Fitting a nanobody to the Death-on-curing protein

How does a binder grip a surface that offers mostly hydrocarbon and bare backbone? At this site on the Death-on-curing protein from Pseudomonadota, helices carry nonpolar side chains and a few polar ones beside a glycine-rich loop. A binder must cover the nonpolar patches without stranding the polar groups it buries.

The target sequence is: MPRDYLTVADVLGMHIVLMQRYGGAGGVRDPGALEAALFRPQTGYYADIIAEAAALLESLAINHPFVDGNKRIAFAAADVFLRINGWCLKRPSMVIHKEMLQLFETGTFDIAHIEPWLREFAMTQE

The starting nanobody is: EVQLVESGGGLVQAGGSLRLSCVASGIISSNNYMAWYRQPPGNERDWVATIYGDITDYADSVKGRFTVSRDNAKNTLYLQMNSLEPEDTATYYCWDANRGIWGQGTLVTVSS

Modelled complex:
């Protein structure tokens, strides 16, 4: 079944809206890092959509493609990617954000920890 | 294929002004996410300014001195640079994020 993957334009539109809402600079620090992060889930390497969402989340947050808001856009992009493919995150966004920050603080923000974490609350919408 | 061509760079004294242009060989519109970057001699390429629809934003180092704008009828992106400082010396590039393309750059040298 083909996936709908986010484009550079999709993520840029999301990012600038997030910066308008939450503050921070709207610029892209490293366009190449952004392109790489968005391509990673499309490689065919990942076993399922949850693994693809984890790769997307990790790559956007770690590659630091934006001047500001890399963690916010990483979560928002993974969330939207899941939703446009018929999945949803069954946990309040404030809780997910806090848990995500804890992964950073404990040095465990990597796909090996992100993927099983997302599996705890990612579910089909049907 | 669409190309971007920057122009308007040159030598200017500190406190002076320059207006850079970036002409696209294809249509650019408010749906194009466009930006200016600069690469100081011996340094990495840094973000300067972004325009997307009616939204503009600037790096802190240029805020209040630089203004990005767009003329869709001419397929041209502009960067108005005022109160130039020696630290603004760089090659300036424009970027079309939707197409993933860069211009060739235009050199700005600000003398003290």
């Amino acid at each position: 079944m083909p996936r709908d993957y986010l484009t550079v334009a999709d993520v840029l539109g999301m990012h600038i809206v997030l910066m308008q809402r939450y503050g921070g600079a709207g610029g892209v620090r490293d366009p190449g890092a952004l392109e790489a992060a968005l391509f990673r889930p499309q490689t065919g390497y990942y076993a399922d959509i949850i693994a693809e969402a984890a790769a997307l989340l990790e790559s956007l947050a770690i590659n630091h493609p934006f001047v500001d808001g890399n963690k916010r856009i990483a979560f928002a992009a993974a969330d939207v990617f899941l939703r446009i493919n018929g999945w949803c995150l069954k946990r309040p966004s404030m809780v997910i954000h806090k848990e995500m920050l804890q992964l950073f603080e404990t040095g465990t923000f990597d796909i090996a920890h992100i993927e099983p974490w997302l599996r705890e609350f990612a579910m089909t919408q049907e | 294929e669409v190309q971007l061509v920057e122009s308007g760079g040159g030598l200017v004294q500190a406190g002076g002004s320059l207006r850079l242009s970036c002409v696209a060989s294809g249509i650019i519109s408010s749906n194009n996410y466009m930006a200016w970057y600069r690469q100081p001699p011996g340094n990495e390429r840094d973000w300067v300014a972004t325009i997307y629809g009616d939204i503009t934003d600037y790096a802190d180092s240029v805020k209040g001195r630089f203004t990005v704008s767009r003329d869709n009828a001419k397929n041209t992106l502009y960067l108005q640079m005022n109160s130039l400082e020696p630290e603004d010396t760089a090659t300036y590039y424009c970027w079309d994020a939707n197409r993933g393309i860069w211009g060739q750059g235009t050199l700005v040298t600000v003398s003290s």

All structures and outcomes here come from computation, not experiment. Numbering runs sequentially along each chain, without an antibody scheme.

Initially, the binder's Tyr33, Trp95 and Trp102 cover a patch formed by target Leu12, Val28 and Pro31, while its Tyr52 and Ile55 meet target Ile16. Binder Trp47 lies against target Ala25, Gly27 and Val67. Binder Tyr33 and Asp57 hydrogen-bond to the target backbone at Gly26, and Tyr37 does so at Val28. Each candidate makes replacements in the best design so far and is compared with it.

Problem. What follows from Tyr33→Phe in CDR1 with Asp57→Ile in CDR2?

Solution. The predicted loss is large. Both original residues hydrogen-bond to target Gly26, and neither new side chain can. That may be the cause, but the candidate has no reliable pose to inspect.

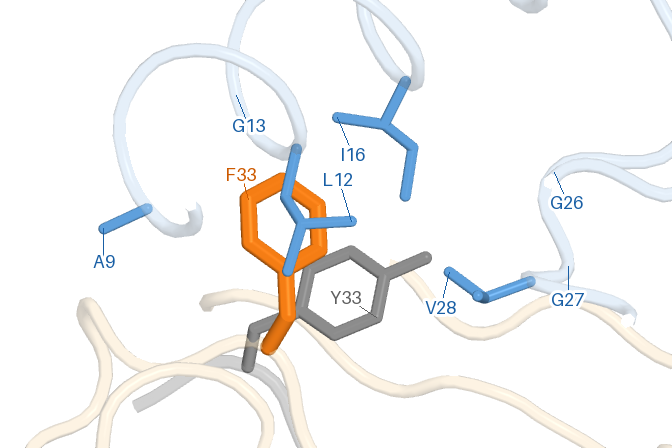
Tyr33→Phe is overlaid on the earlier pose near target Leu12, Gly26 and Val28, with the old side chain gray, the new one orange and target residues blue. These views use one predicted model apiece and draw its polar contacts as dashes; the discussion ignores those that don't recur across predictions.

Problem. How does Tyr33→Met fare with Asp57→Ser?

Solution. Predicted affinity falls sharply, and the binder's placement becomes uncertain. Serine can still hydrogen-bond, but flexible methionine may be a poor substitute for a ring lying against target Leu12 and Val28.

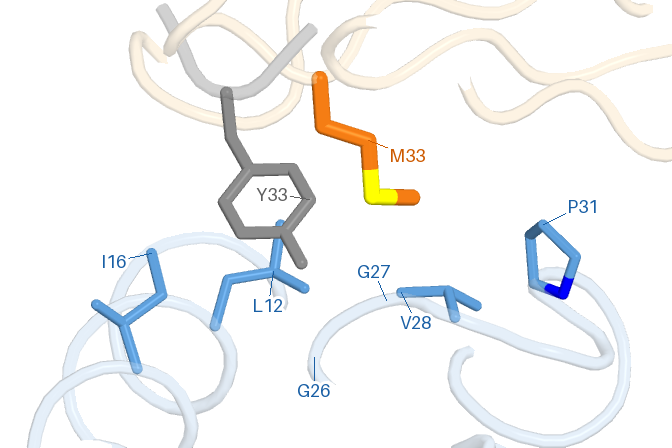
Tyr33→Met is shown with target Leu12, Gly26 and Val28.

Problem. Consider Tyr33→Trp, Tyr52→Val in CDR2 and Gly100→Leu in CDR3. What is expected?

Solution. The combination is expected to hurt badly, and no dependable pose emerges. It enlarges the ring at 33, removes the one covering target Gly13 and Ile16, and adds bulk where glycine has no steady contact. Any of these could be responsible. The starting design remains the best so far.

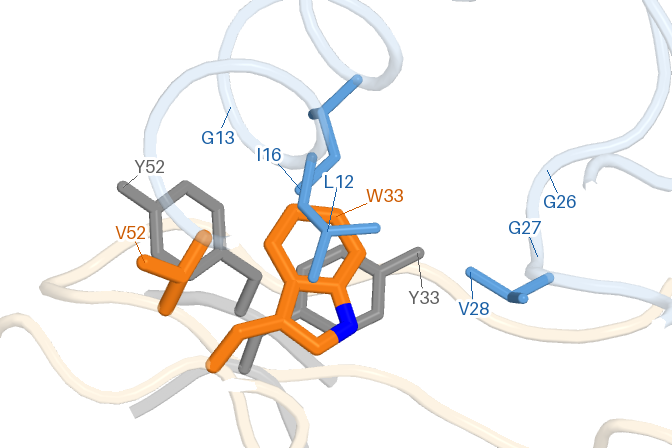
Tyr33→Trp and Tyr52→Val appear beside target Leu12, Gly13 and Ile16.

Problem. What do Ile55→Val and Asp57→Ser in CDR2 do alongside Gly100→Ser?

Solution. They give a predicted gain and are all carried forward. Val55 keeps touching target Ile16 but loses Gln20. Ser57 preserves the hydrogen bond to target Gly26 without aspartate's charge, and Ser100 adds one to target Glu35. A hydroxyl suits both backbone and carboxylate partners, though the credit cannot be divided among the replacements.

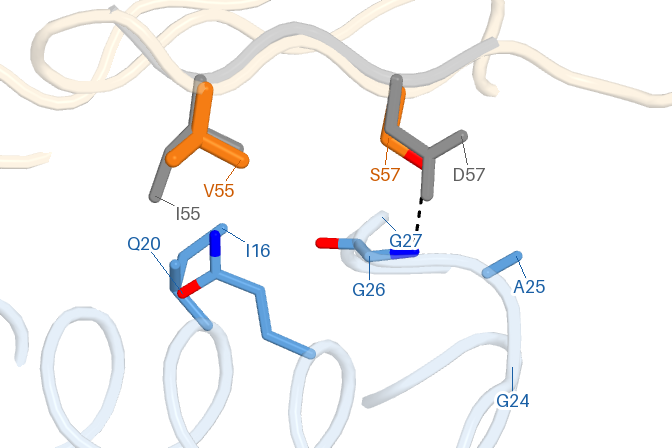
Asp57→Ser and Ile55→Val are drawn with target Ile16, Gln20 and Gly26.

Problem. What happens with Thr50→Tyr and Val55→Ile, both in CDR2?

Solution. Predicted affinity rises, making this the best design so far. Thr50 only grazes target Gly26 and Gly27, whereas Tyr50 lies against both and reaches Ile16, which Ile55 also touches. Glycines leave the backbone open to a flat ring, which may explain the gain. There is a trade: binder Tyr33 loses its Gly26 hydrogen bond and Val28 contact, and binder Trp47 exchanges Ala25 for Gly26.

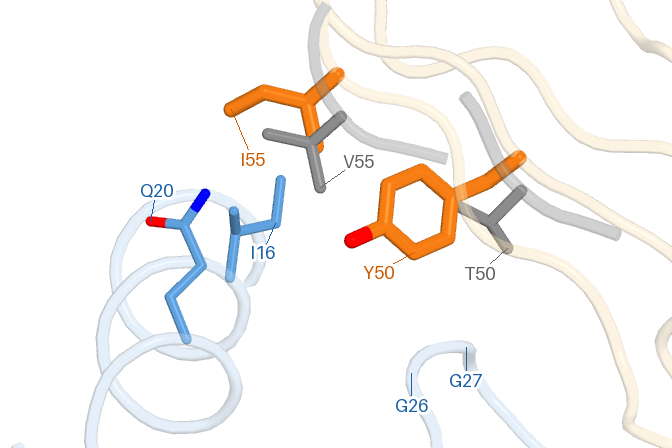
Thr50→Tyr and Val55→Ile are shown with target Ile16, Gly26 and Gly27.

Problem. How do three leucines perform: Tyr33→Leu, with Trp95→Leu and Ala97→Leu in CDR3?

Solution. This candidate greatly underperforms in silico and finds no convincing pose. Tyr33 now covers target Leu12 and Ile16, and Trp95 covers Val28 and Pro31. Leucine is nonpolar but probably cannot match those broad faces. At 97 it may crowd target Val8 and Leu12.

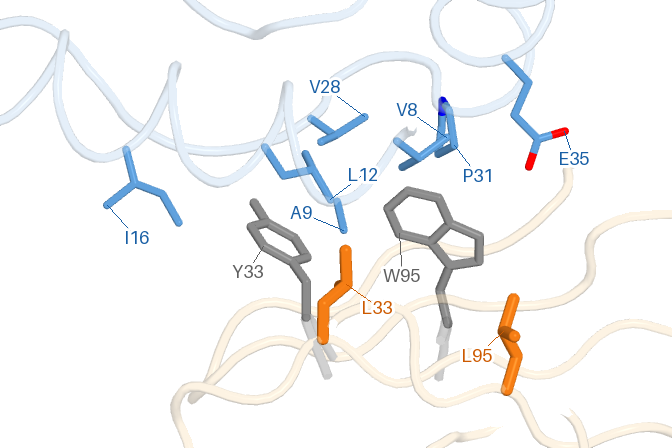
Tyr33→Leu and Trp95→Leu appear with target Leu12, Ile16, Val28 and Pro31.

Problem. What is the effect of Tyr33→Ser, Ile55→Val and Ser100→Thr?

Solution. A much weaker binder is expected, with no settled pose. Val55 has already appeared in an improved design, and threonine retains a hydroxyl for target Glu35. Suspicion therefore falls on Ser33, which is too small to cover target Leu12 and Ile16 as tyrosine does.

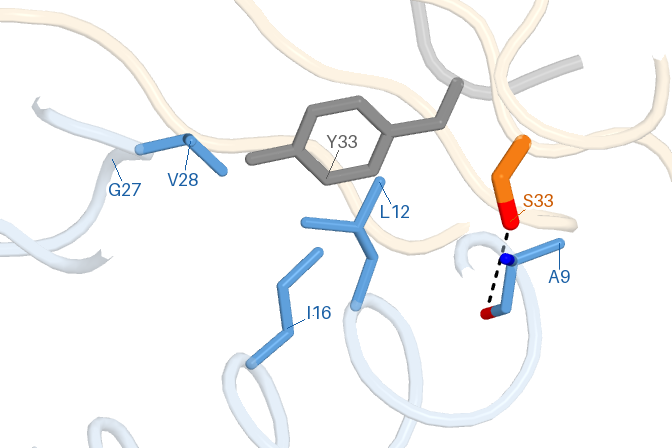
Tyr33→Ser is drawn near target Leu12, Ile16 and Val28.

Problem. What about Tyr33→Phe with Ala97→Gly and Ser100→Asn?

Solution. Predicted affinity drops steeply, leaving the pose unresolved. Phenylalanine keeps the ring, and Tyr33 already lacks its Gly26 hydrogen bond in the best design so far, so losing that bond is no explanation. The changes beside target Val8 and Glu35 may matter, but the contacts do not settle it.

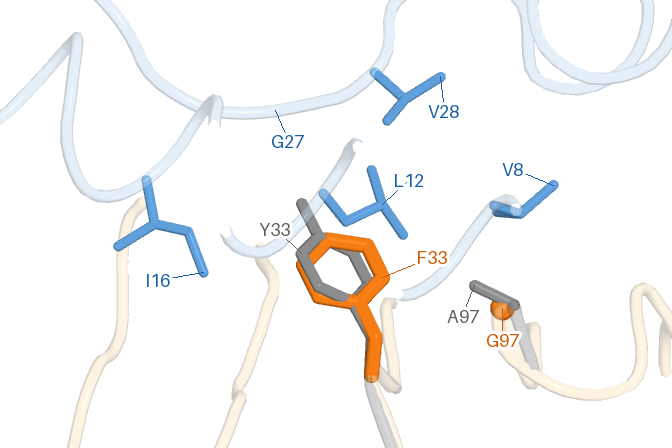
Tyr33→Phe and Ala97→Gly are overlaid on the earlier pose beside target Val8, Leu12 and Ile16.

Problem. How does the binder respond to Tyr33→Val, Tyr50→Gln and Ser100→Lys?

Solution. The result is a large predicted loss. Val33 still touches target Leu12 and Ile16, but Gln50 keeps only Ile16, giving up Gly26 and Gly27. Lys100 rests against target Val8 and Glu35 without serine's hydrogen bond, so opposite charges guarantee little. New contacts from binder Ile55 to Gln20 and Trp95 to Leu12 apparently do not compensate.

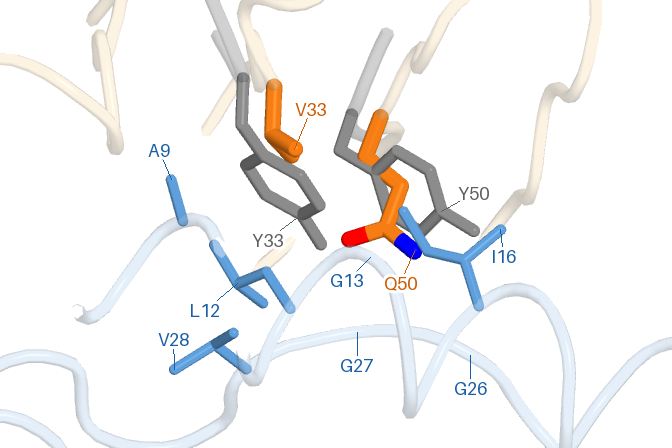
Tyr33→Val and Tyr50→Gln are shown with target Leu12, Ile16, Gly26 and Gly27.

Problem. What comes of Tyr33→Trp, Tyr50→Phe and Tyr52→Arg?

Solution. These are expected to hurt severely, and the pose is unreliable. All three tyrosines touch target Ile16. Reshaping that cluster while placing a charge beside a nonpolar side chain plausibly spoils the fit.

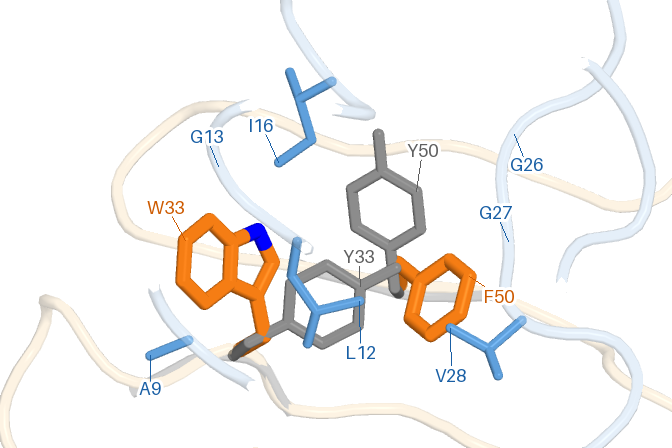
Tyr33→Trp and Tyr50→Phe are overlaid on the earlier pose near target Leu12, Ile16 and Gly26.

Problem. What do Ser57→Ile, Trp95→Phe and Ser100→Trp yield?

Solution. The candidate is expected to bind far more weakly and cannot be placed with confidence. The smaller ring at 95 may cover less of target Val28 and Pro31. Meanwhile, bulky residues replace small hydroxyls beside target Gly26 and Glu35, where polar partners seem more suitable.

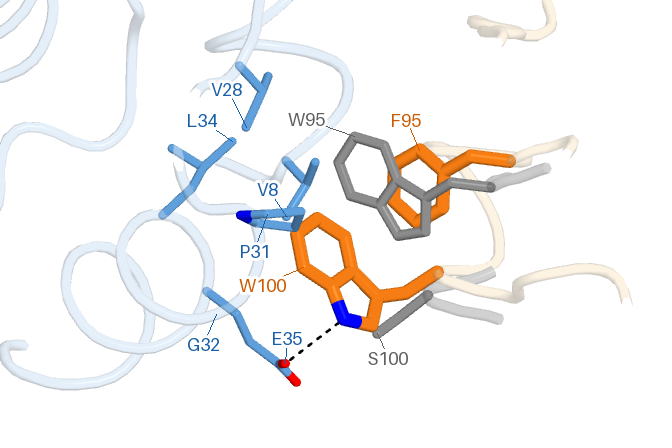
Ser100→Trp and Trp95→Phe appear with target Val8, Val28, Pro31 and Glu35.

Problem. How does Tyr50→Arg fare with Ser57→Asn and Trp95→Phe?

Solution. The predicted loss is heavy, with no trustworthy pose. Arginine brings a charge to target Ile16, Gly26 and Gly27, where no acidic side chain balances it. Shrinking Trp95 and lengthening Ser57 could also contribute.

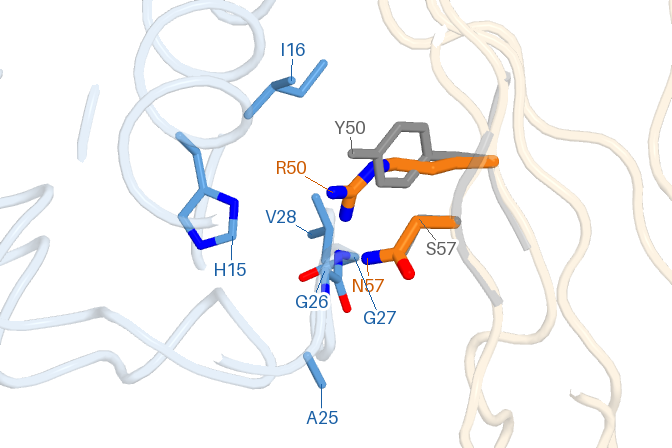
Tyr50→Arg and Ser57→Asn are overlaid on the earlier pose beside target Ile16, Gly26 and Gly27.

Problem. What is expected from Tyr33→Gln, Tyr50→Leu and Ser57→Val?

Solution. In silico, this candidate underperforms by a wide margin and has no clear pose. Two rings leave the surface around target Ile16, and the hydroxyl near Gly26 disappears, so both packing and polar complementarity may suffer.

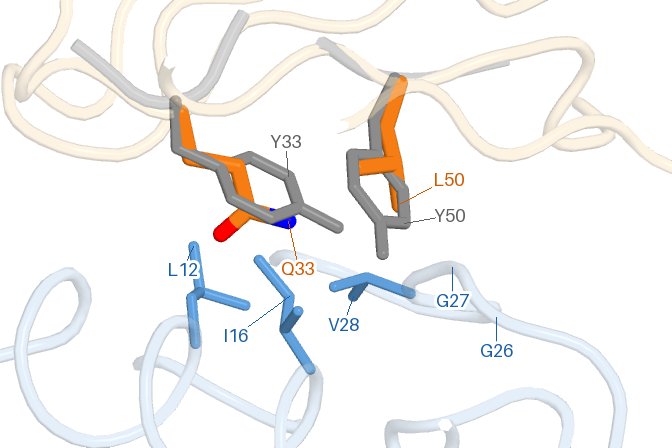
Tyr33→Gln and Tyr50→Leu are overlaid on the earlier pose near target Leu12, Ile16 and Gly26.

Problem. What if Tyr50→Arg and Ser57→Asn accompany Ser100→Arg?

Solution. Predicted affinity falls a long way, and the pose is undetermined. Trp95 is intact here, so keeping it does not rescue this Arg50 and Asn57 combination. Arg100 could in principle pair with target Glu35, but it may be too long for serine's place.

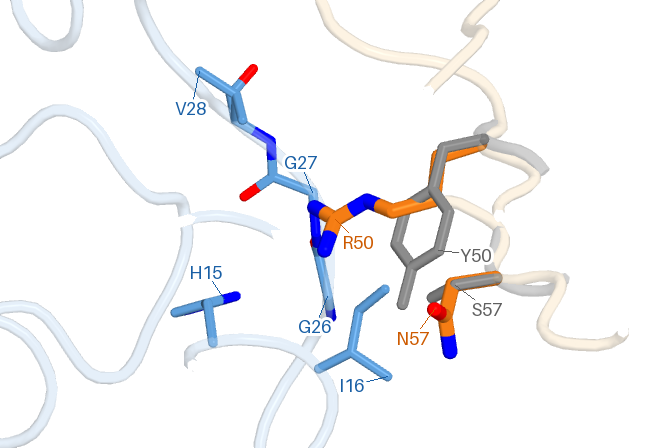
Tyr50→Arg and Ser57→Asn are overlaid on the earlier pose with target His15, Ile16 and Gly26.

Problem. How do Tyr33→Leu, Trp95→His and Ser100→Asn perform?

Solution. They are expected to hurt greatly, with no credible pose. Histidine is smaller and more polar than tryptophan, probably a poor match for target Val28 and Pro31. The ring at 33 and the serine bonded to target Glu35 go too, so the cause is not isolated.

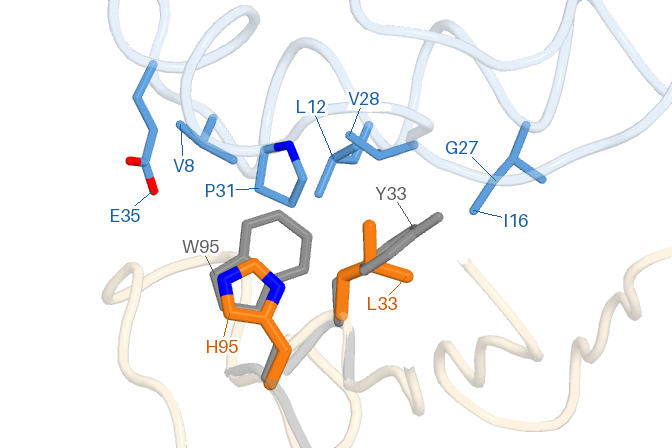
Tyr33→Leu and Trp95→His are overlaid on the earlier pose near target Leu12, Val28 and Pro31.

Problem. What follows from Ser29→Thr in CDR1, Tyr50→Thr and Ser100→Thr?

Solution. There is a large predicted loss. Thr50 only brushes target Gly27, and Thr100 trades the Glu35 hydrogen bond for packing against Val8 and Glu35. Yet binder Tyr33 and Ser57 regain their bonds to Gly26, and Tyr33 recovers Val28. Position 29 has no steady target contact before or after. These contacts do not account for so large a fall.

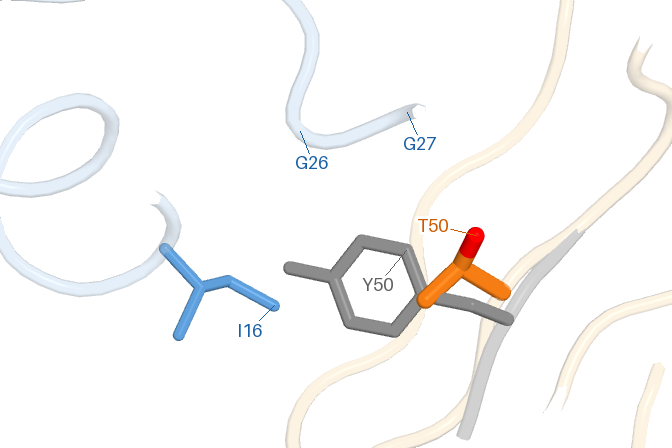
Tyr50→Thr is shown with target Ile16, Gly26 and Gly27.

Problem. What follows from Tyr50→Thr, Ala97→Gly and Ser100→Thr?

Solution. This candidate outperforms the best design so far in silico and replaces it. Thr50 touches the target only lightly, while binder Tyr33 recovers its Gly26 bond and Val28 contact, and Trp47 regains Ala25. Thr100 packs against target Val8 and Glu35. Gly97 skims Val8 and Leu12, as alanine does, and also Ala9.

The previous candidate shares both threonines, so the difference lies in having Gly97, keeping Ser29, or both. Glycine may let CDR3 settle closer to the helix, but that is an inference.

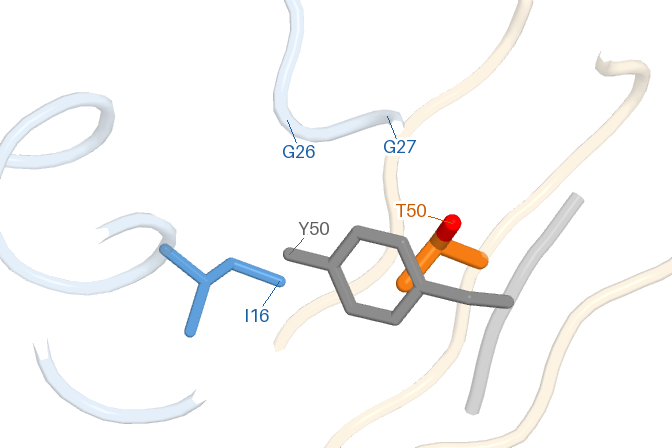
Tyr50→Thr is drawn beside target Ile16, Gly26 and Gly27.

That last candidate is the best overall, with a confidently modelled interface and a large predicted gain over the start. Its net replacements are Asp57→Ser, Ala97→Gly and Gly100→Thr.

The final sequence is: EVQLVESGGGLVQAGGSLRLSCVASGIISSNNYMAWYRQPPGNERDWVATIYGDITSYADSVKGRFTVSRDNAKNTLYLQMNSLEPEDTATYYCWDGNRTIWGQGTLVTVSS

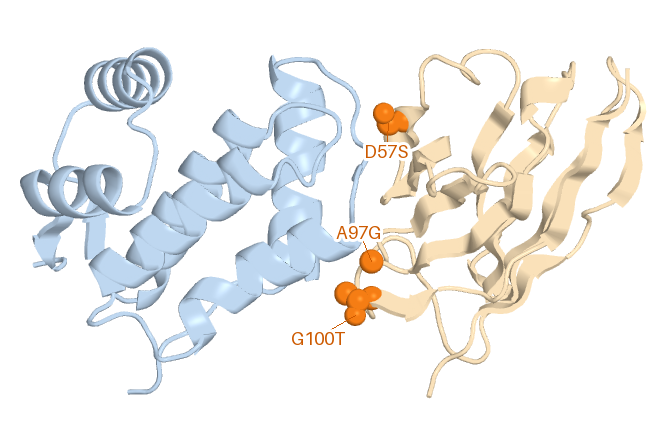
The whole final complex is shown with the target pale blue, the binder pale orange and side chains that differ from the start as orange spheres.

What does this target want? The predictions favor broad aromatic faces over its nonpolar patches. Binder Tyr33 covers target Leu12, Ile16 and Val28, and Trp95 covers Leu12, Val28 and Pro31. Every candidate replacing either suffers a large predicted loss, although neither is ever replaced alone. Binder Tyr52 and Ile55 enclose target Ile16, while framework Tyr37, Trp47 and Trp102, never varied, complete the cover around the loop and Pro31.

The exposed backbone is best served, in these models, by hydrogen-bonding partners: binder Tyr33 and Ser57 at target Gly26, and Tyr37 at Val28. Position 50 accommodates threonine or tyrosine depending on the other replacements, with threonine leaving Tyr33's bond intact. In CDR3, the favored design has Gly97 near the helix, Asn98 against target Ala9, and a small hydroxyl-bearing residue, Thr100, against Val8 and Glu35.

The predictions argue against giving up Tyr33 or Trp95, putting purely nonpolar side chains at 57, and introducing long, charged or bulky ones at 100 or arginine near target Ile16. Each warning rests on combinations of replacements.